Interviewer: An arginine stands out at this site, its charged side chain bordering a largely hydrophobic patch of helices. The target is an ArsR family transcriptional regulator from Halonotius roseus, possibly just one domain of it.

Its sequence is: MLIPISSVSRIRVIEAFTRNASRRLSTDDIARLSDTKPSVARSQTQRLSELGIIEAVDGEENTFELNSDDEIGQLLRQLEGVVLKRLLEGEE

The 85-residue minibinder starts as: SPEEEAEIEELAEAFIKIFKVLVPDVPKLSPEEQEEIIEAFADFFVDFVIAALGLDPDDPEYSREALKREFIEELREVIERLAAQ

Backbone model:
């Protein structure tokens, strides 16, 4: 069975994690940051967890972070680092 | 500038890696669904690139529209290559 995985909302959720790559985000945080309905944020968060890009935070309900053991999770953190590096260089 | 072009290419390569993992079934979708996904992902890419590189909004070579158009074409090529596999 092939599930349509292509969703504009999934891209918005990934964007939220990329801009907040060092943070732990609740599903409510994700809905606000990605401008999606809470039910959509929950569904896409589950799909991203199944893909291994994010993982649930131990001991925190409905809270997720980028998976540091996953190649894409690592890449998204690197992307946030590029923005931070530019801001710091601009201040010098 | 050549430096900015190189940085944009590096970011594009990174985003293409993300795209392939995020939407692996995209070649199997209808053309309309593919275009919606491409459009959304290109918006993400361009907004990130403009912010990360501090691009000059007065530079017609690096306008949002021009960057988006180029990346959309690159994503279409990626989808074609995936479909050939």
């Amino acid at each position: 069975m092939l599930i349509p995985i292509s969703s504009v909302s999934r891209i918005r959720v990934i964007e939220a994690f990329t801009r907040n790559a060092s943070r732990r985000l609740s599903t409510d945080d994700i809905a606000r940051l990605s401008d999606t309905k809470p039910s959509v944020a929950r569904s896409q968060t589950q799909r991203l967890s199944e893909l291994g890009i994010i993982e649930a935070v131990d001991g925190e309900e409905n809270t997720f972070e980028l998976n540091s053991d996953d190649e894409i999770g690592q890449l998204l953190r690197q992307l946030e680092g590029v923005v931070l590096k530019r801001l710091l260089e601009g201040e010098e | 500038s050549p430096e900015e072009e190189a940085e944009i290419e590096e970011l594009a390569e990174a985003f293409i890696k993300i795209f392939k993992v995020l939407v692996p079934d995209v070649p199997k979708l209808s053309p309309e669904e593919q275009e919606e996904i491409i459009e959304a992902f290109a918006d993400f890419f361009v907004d990130f690139v403009i912010a990360a590189l501090g691009l000059d909004p007065d530079d017609p070579e690096y306008s949002r529209e021009a960057l988006k158009r180029e990346f959309i074409e690159e994503l279409r090529e990626v989808i074609e290559r995936l479909a050939a596999q």

How do they meet?

Designer: The binder's first helix lies against target Ile72, Leu75 and Leu79, and its backbone hydrogen-bonds to that arginine, Arg10. Its second helix covers target Ile11, Thr18 and Val83. All structures and outcomes here are computed predictions, not laboratory measurements. Each trial mutates the baseline, the best binder so far.

Interviewer: What happens with arginine in place of Asp25 and tyrosine in place of Phe48?

Designer: The pair ranks worse, with no reliable binding pose. Asp25, in a loop, has no steady contact, while Phe48 rests on target Thr18, Leu79 and Val83. A hydroxyl may suit that greasy patch poorly, but either mutation could be responsible.

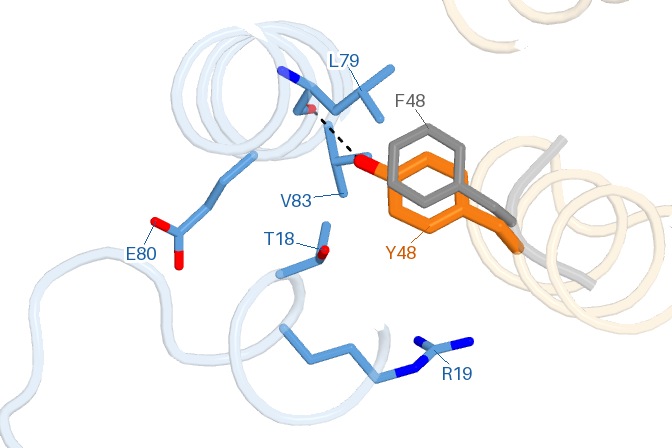
Tyrosine in place of Phe48 near target Thr18, Leu79 and Val83, with the old side chain gray, the new orange and target residues blue. Throughout, dashed lines are the polar contacts of just the one model drawn; the description keeps to bonds found in a majority of the models.

Interviewer: And serine in place of Val23, with phenylalanine in place of Ala40?

Designer: They are predicted to destabilize the complex, leaving its arrangement uncertain. Val23 has no regular target partner, but Ala40 sits against target Val8, where a ring might not fit.

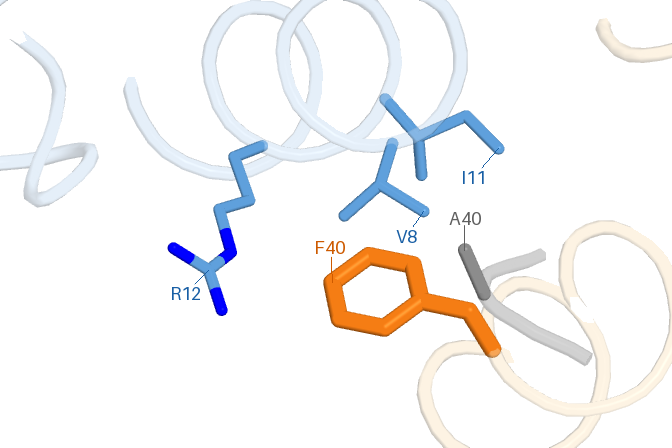
Phenylalanine in place of Ala40, with target Val8, Ile11 and Arg12.

Interviewer: What about leucine in place of Ala52, in the second helix?

Designer: It ranks worse, and no dependable pose emerges. Ala52 hydrogen-bonds to target Arg86 through its backbone. A larger side chain adds nothing to such a bond and may obstruct the approach.

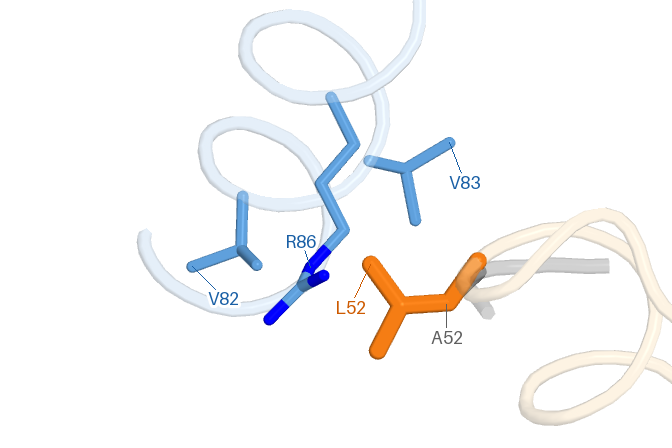
Leucine in place of Ala52, with target Val82, Val83 and Arg86.

Interviewer: Leucine in place of Ile18, plus tryptophan in place of Lys28?

Designer: That ranks worse, without a clear placement. Ile18 nestles among target Ile72, Leu75 and Leu76, whereas Lys28 makes no lasting contact. Side-chain shape may matter in that cluster, though the tryptophan clouds the comparison.

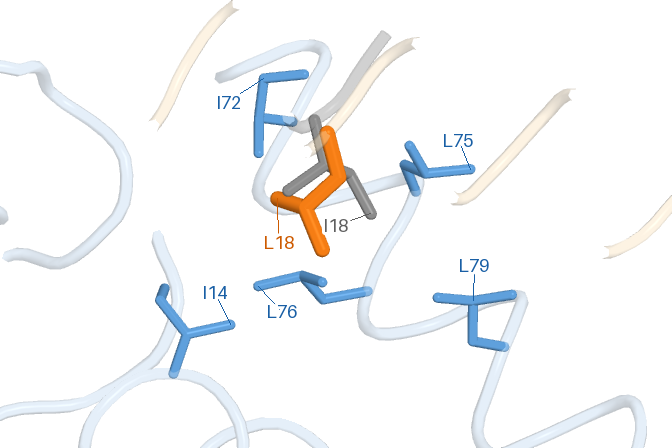
Leucine in place of Ile18, with target Ile72, Leu75 and Leu76.

Interviewer: How do aspartate in place of Ala14 and valine in place of Leu22 fare?

Designer: They rank far better and become the baseline. Asp14 still touches target Leu75. Val22 keeps the backbone bond to target Arg10 and contact with Ile14, while binder Val23 takes over its contact with target Ile11. The shorter valine may let the helix end settle closer, but neither mutation can be credited alone.

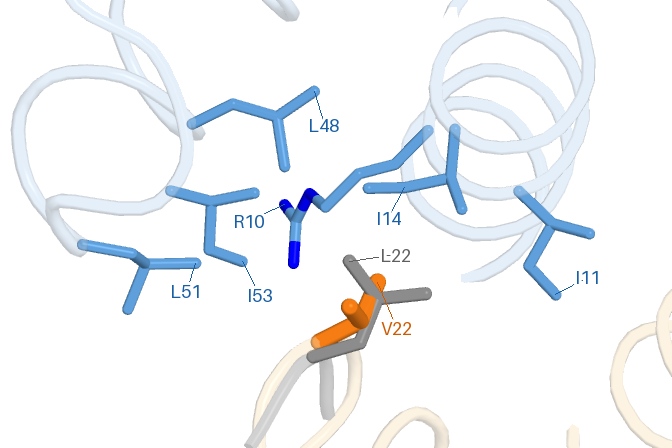
Valine in place of Leu22, with target Arg10, Ile11 and Ile14.

Interviewer: What does tyrosine in place of Phe15 do in the first helix?

Designer: It is predicted to destabilize the complex greatly. The ring still meets target Leu79, but the binder shifts and its Lys17 leaves target Leu75. The added hydroxyl probably fits badly in these nonpolar surroundings.

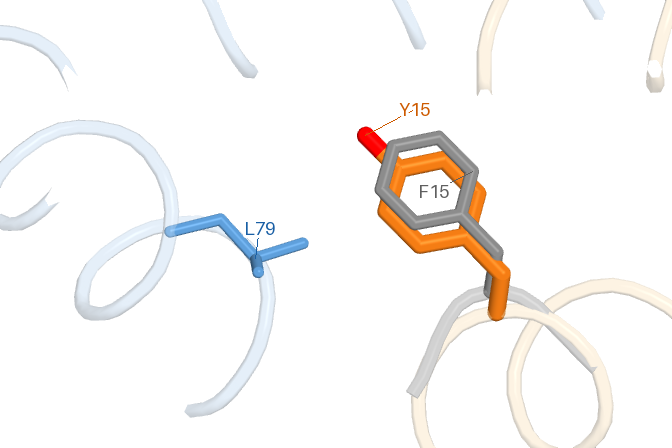
Tyrosine in place of Phe15, with target Leu79.

Interviewer: Tyrosine in place of Ile18, alongside alanine in place of Ile37?

Designer: The result ranks far worse, with no trustworthy pose. Tyrosine may crowd target Ile72, Leu75 and Leu76, while alanine removes most of a side chain that touches target Pro4 and Ser7. Either could do the damage.

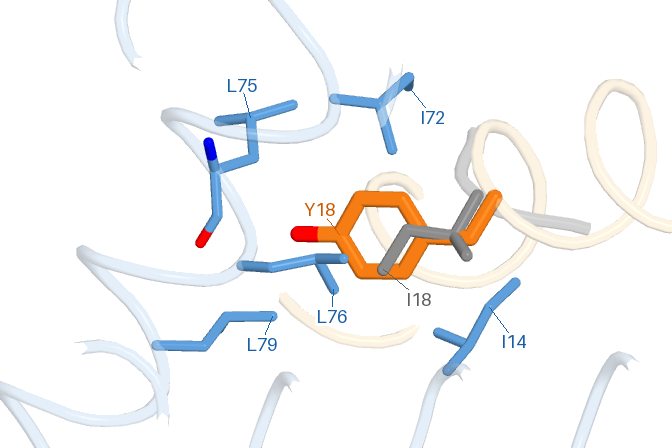
Tyrosine in place of Ile18, with target Ile72, Leu75 and Leu76.

Interviewer: And isoleucine in place of Phe41, with methionine in place of Phe44?

Designer: Together they rank far worse. Ile41 still reaches target Ile11, but Met44 loses it, keeping Ile14, Glu15 and Thr18. The binder gains a salt bridge and a backbone bond to target Arg86 but releases Pro4 and Val8. Those polar gains apparently cannot replace the packing of two rings.

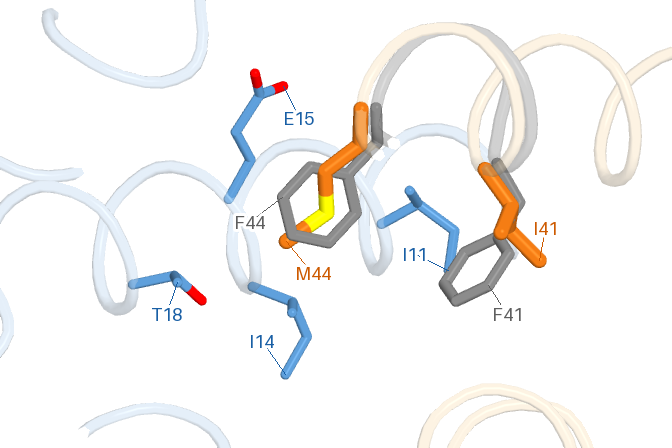
Isoleucine in place of Phe41 and methionine in place of Phe44, with target Ile11, Ile14, Glu15 and Thr18.

Interviewer: What comes of alanine in place of Glu36, in the second helix?

Designer: It is predicted to stabilize the complex and is carried forward. Glutamate grazes target Pro4 and Val8, and alanine grazes only Val8. Contacts explain little here, though removing a charge beside nonpolar residues, or alanine's preference for helices, may help.

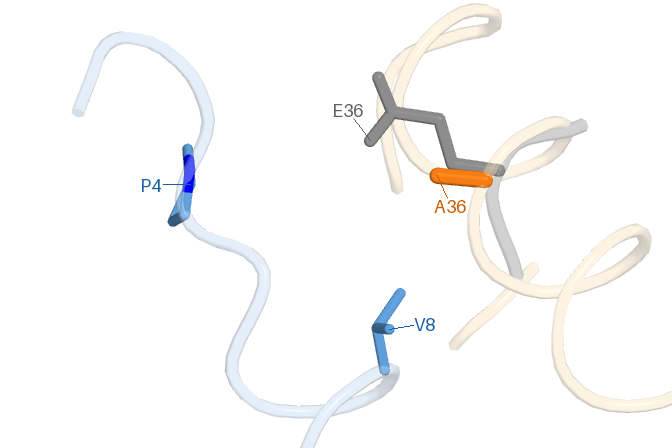
Alanine in place of Glu36, with target Pro4 and Val8.

Interviewer: On that baseline, how does tyrosine in place of Phe15 behave?

Designer: Again it ranks far worse. Contact with target Leu79 persists, and binder Ala52 gains a backbone bond to target Arg86. No lost contact explains the drop, but the repeat reinforces suspicion of the hydroxyl.

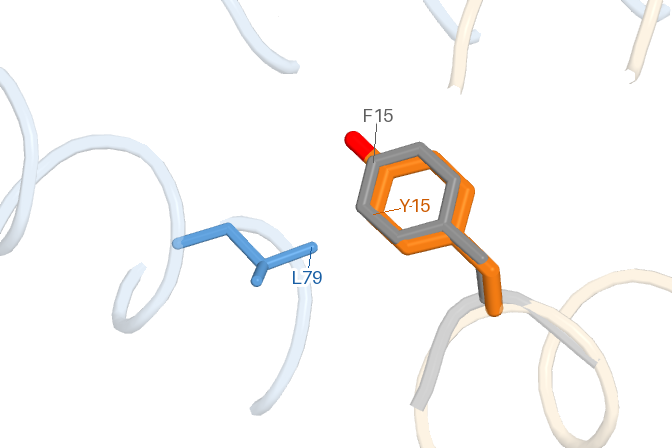
Tyrosine in place of Phe15, with target Leu79.

Interviewer: What about tyrosine in place of Leu29, in the loop?

Designer: The ranking is essentially unchanged, so leucine stays. Tyrosine adds a hydrogen bond to target Ser7 where leucine has no steady contact. It may merely replace a bond to water.

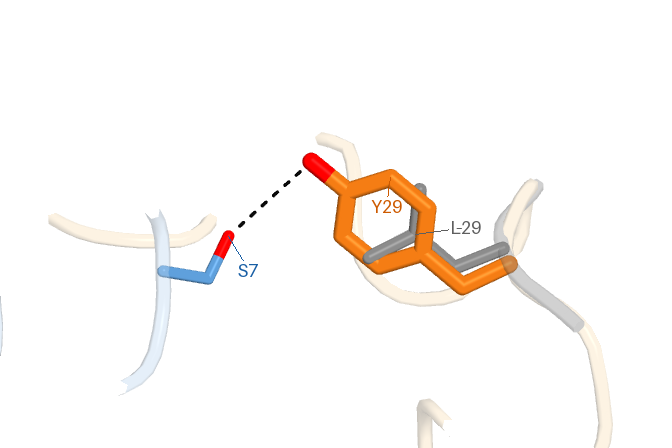
Tyrosine in place of Leu29, with target Ser7.

Interviewer: Glutamate in place of Asp47?

Designer: It ranks about level and is not kept. Aspartate lies near the like-charged target Glu15, while glutamate brushes Arg19 instead. Binder Phe44 loses target Ile14, perhaps offsetting any relief from repulsion.

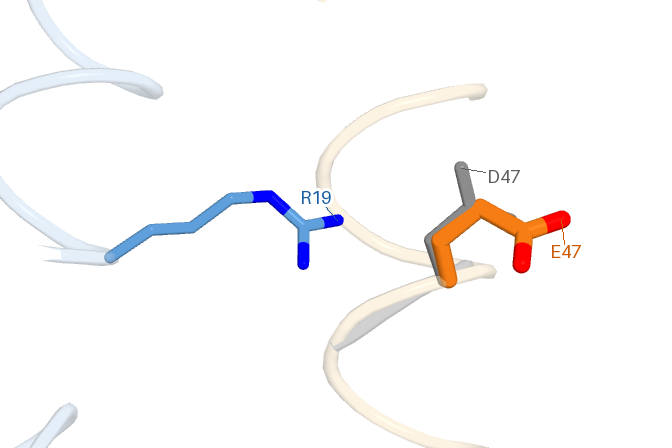
Glutamate in place of Asp47, with target Arg19.

Interviewer: And lysine in place of Phe48?

Designer: That is predicted to destabilize the complex sharply. The ring covers target Leu79 and Val83, whereas lysine meets only Thr18, and binder Asp14 loses target Leu75. New contacts from binder Ala51 and Ala52 do not compensate. As the earlier tyrosine hinted, this patch seems to prefer a wholly nonpolar partner.

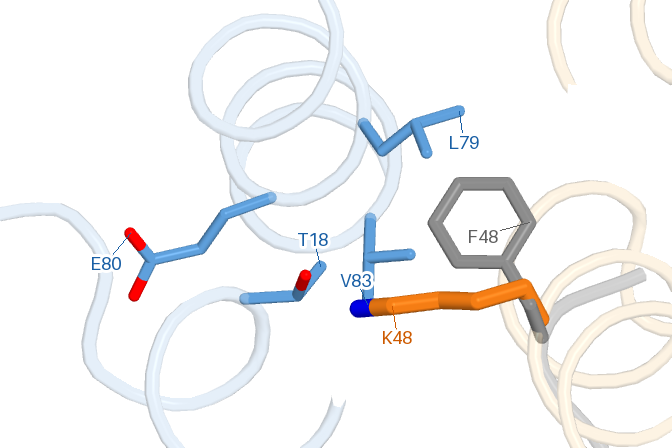
Lysine in place of Phe48, with target Thr18, Leu79 and Val83.

Interviewer: How about glutamine in place of Lys17 and isoleucine in place of Phe44?

Designer: They rank far worse, and the pose becomes unreliable. Glutamine cannot make lysine's salt bridge to target Glu71, and isoleucine offers less surface to target Ile14, Glu15 and Thr18. Their effects cannot be separated.

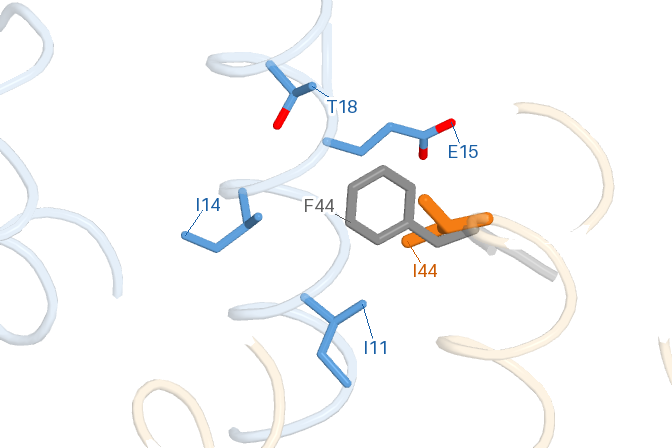
Isoleucine in place of Phe44, with target Ile14, Glu15 and Thr18.

Interviewer: Aspartate in place of Glu33, early in the second helix?

Designer: The ranking hardly moves, and glutamate remains. Contact passes from target Ile3 and Pro4 to Ile5, which binder Ile37 also picks up. The target's chain end seems to accommodate either acid.

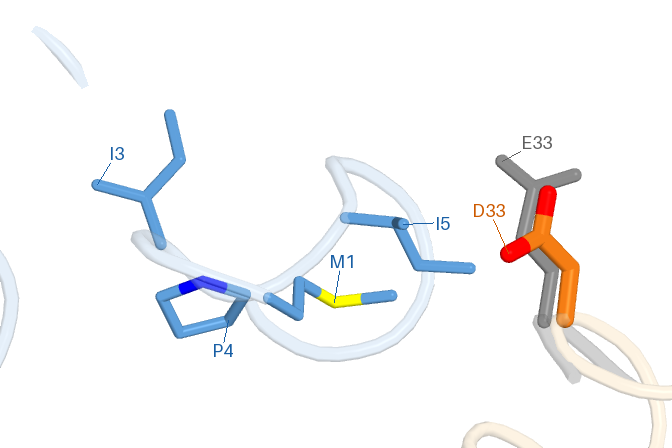
Aspartate in place of Glu33, with target Ile3, Pro4 and Ile5.

Interviewer: What follows from valine in place of Ile18 and tyrosine in place of Phe44?

Designer: The combination ranks worse. Valine only skims target Ile72, Leu75 and Leu76, against which isoleucine fits closely. Tyr44 keeps the ring's contacts, adds target Ile11 and hydrogen-bonds to Thr18, although binder Ala40 loses Ile11. Looser packing by valine is a plausible cause, but it is not isolated.

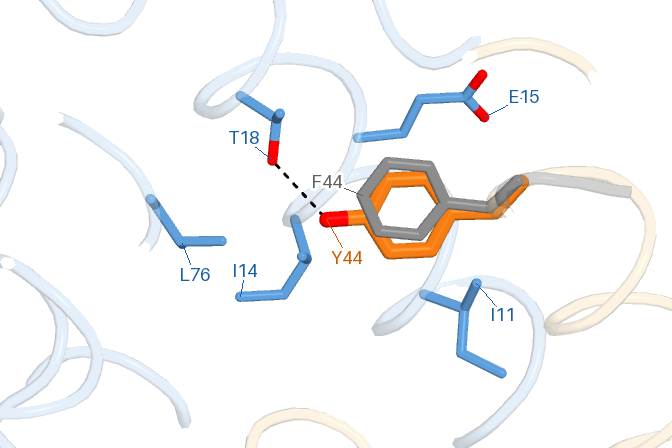
Tyrosine in place of Phe44, with target Ile11, Ile14, Glu15 and Thr18.

Interviewer: And phenylalanine in place of Leu11, in the first helix?

Designer: It ranks better and joins the baseline. Leucine scarcely reaches target Leu79, while the ring lies against it. Binder Asp14 also gains that partner, and Ala51 meets target Val83. The larger side chain probably fills spare room.

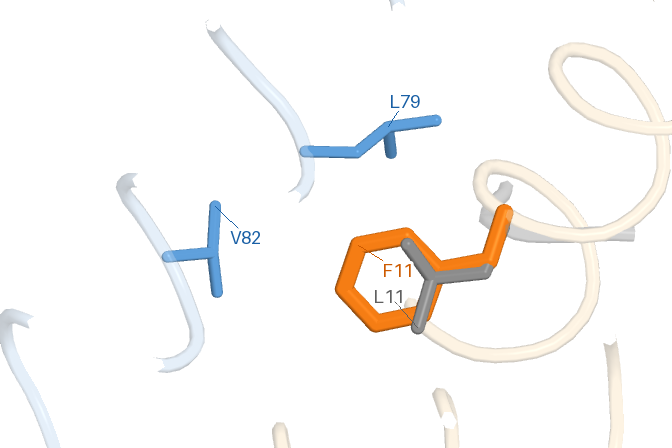
Phenylalanine in place of Leu11, with target Leu79 and Val82.

Interviewer: What does methionine in place of Phe15 give?

Designer: It is predicted to destabilize the complex severely. Methionine makes only glancing contact with target Leu79, binder Asp14 loses that residue, and binder Glu33 loses target Pro4. Taken with tyrosine, this suggests the position needs a ring without a polar tip.

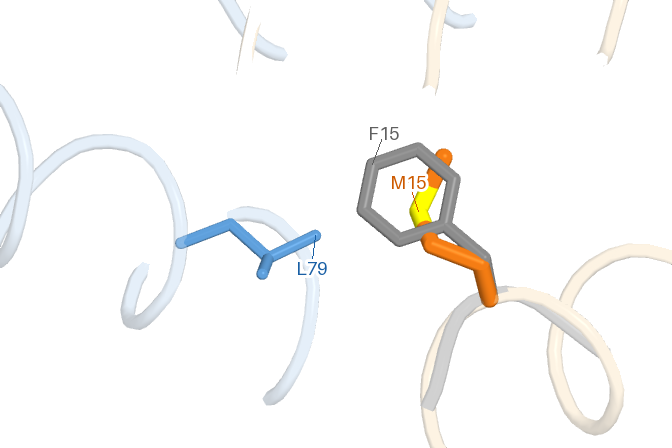
Methionine in place of Phe15, with target Leu79.

Interviewer: Which design comes out best overall?

Designer: The one carrying Phe11, Asp14, Val22 and Ala36. It ranks far better than the start, with a confidently predicted interface.

Its sequence is: SPEEEAEIEEFAEDFIKIFKVVVPDVPKLSPEEQEAIIEAFADFFVDFVIAALGLDPDDPEYSREALKREFIEELREVIERLAAQ

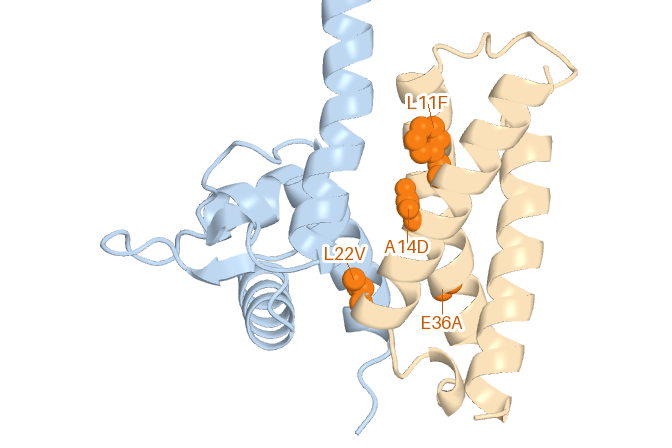
The whole final complex, with the target pale blue, the binder pale orange and side chains that differ from the start as orange spheres.

Interviewer: So what does this target want from a binder?

Designer: The predictions favor surrounding target Leu79 with phenylalanines at binder positions 11, 15 and 48. They also favor keeping Ile18 against target Ile72, Leu75 and Leu76, and rings at binder positions 41 and 44 over target Ile11 and Ile14, though that evidence comes from paired mutations. Asp14 and Val22 are favored together, as is alanine at 36 and 52. The best model also has a salt bridge from binder Lys17 to target Glu71, and backbone bonds to target Arg10 and Arg86.

They argue against tyrosine or methionine at binder position 15, lysine at 48 and extra bulk at 52. An added hydrogen bond or swapped acid at the rim brings little predicted benefit, and polar gains do not appear to make up for lost hydrophobic packing.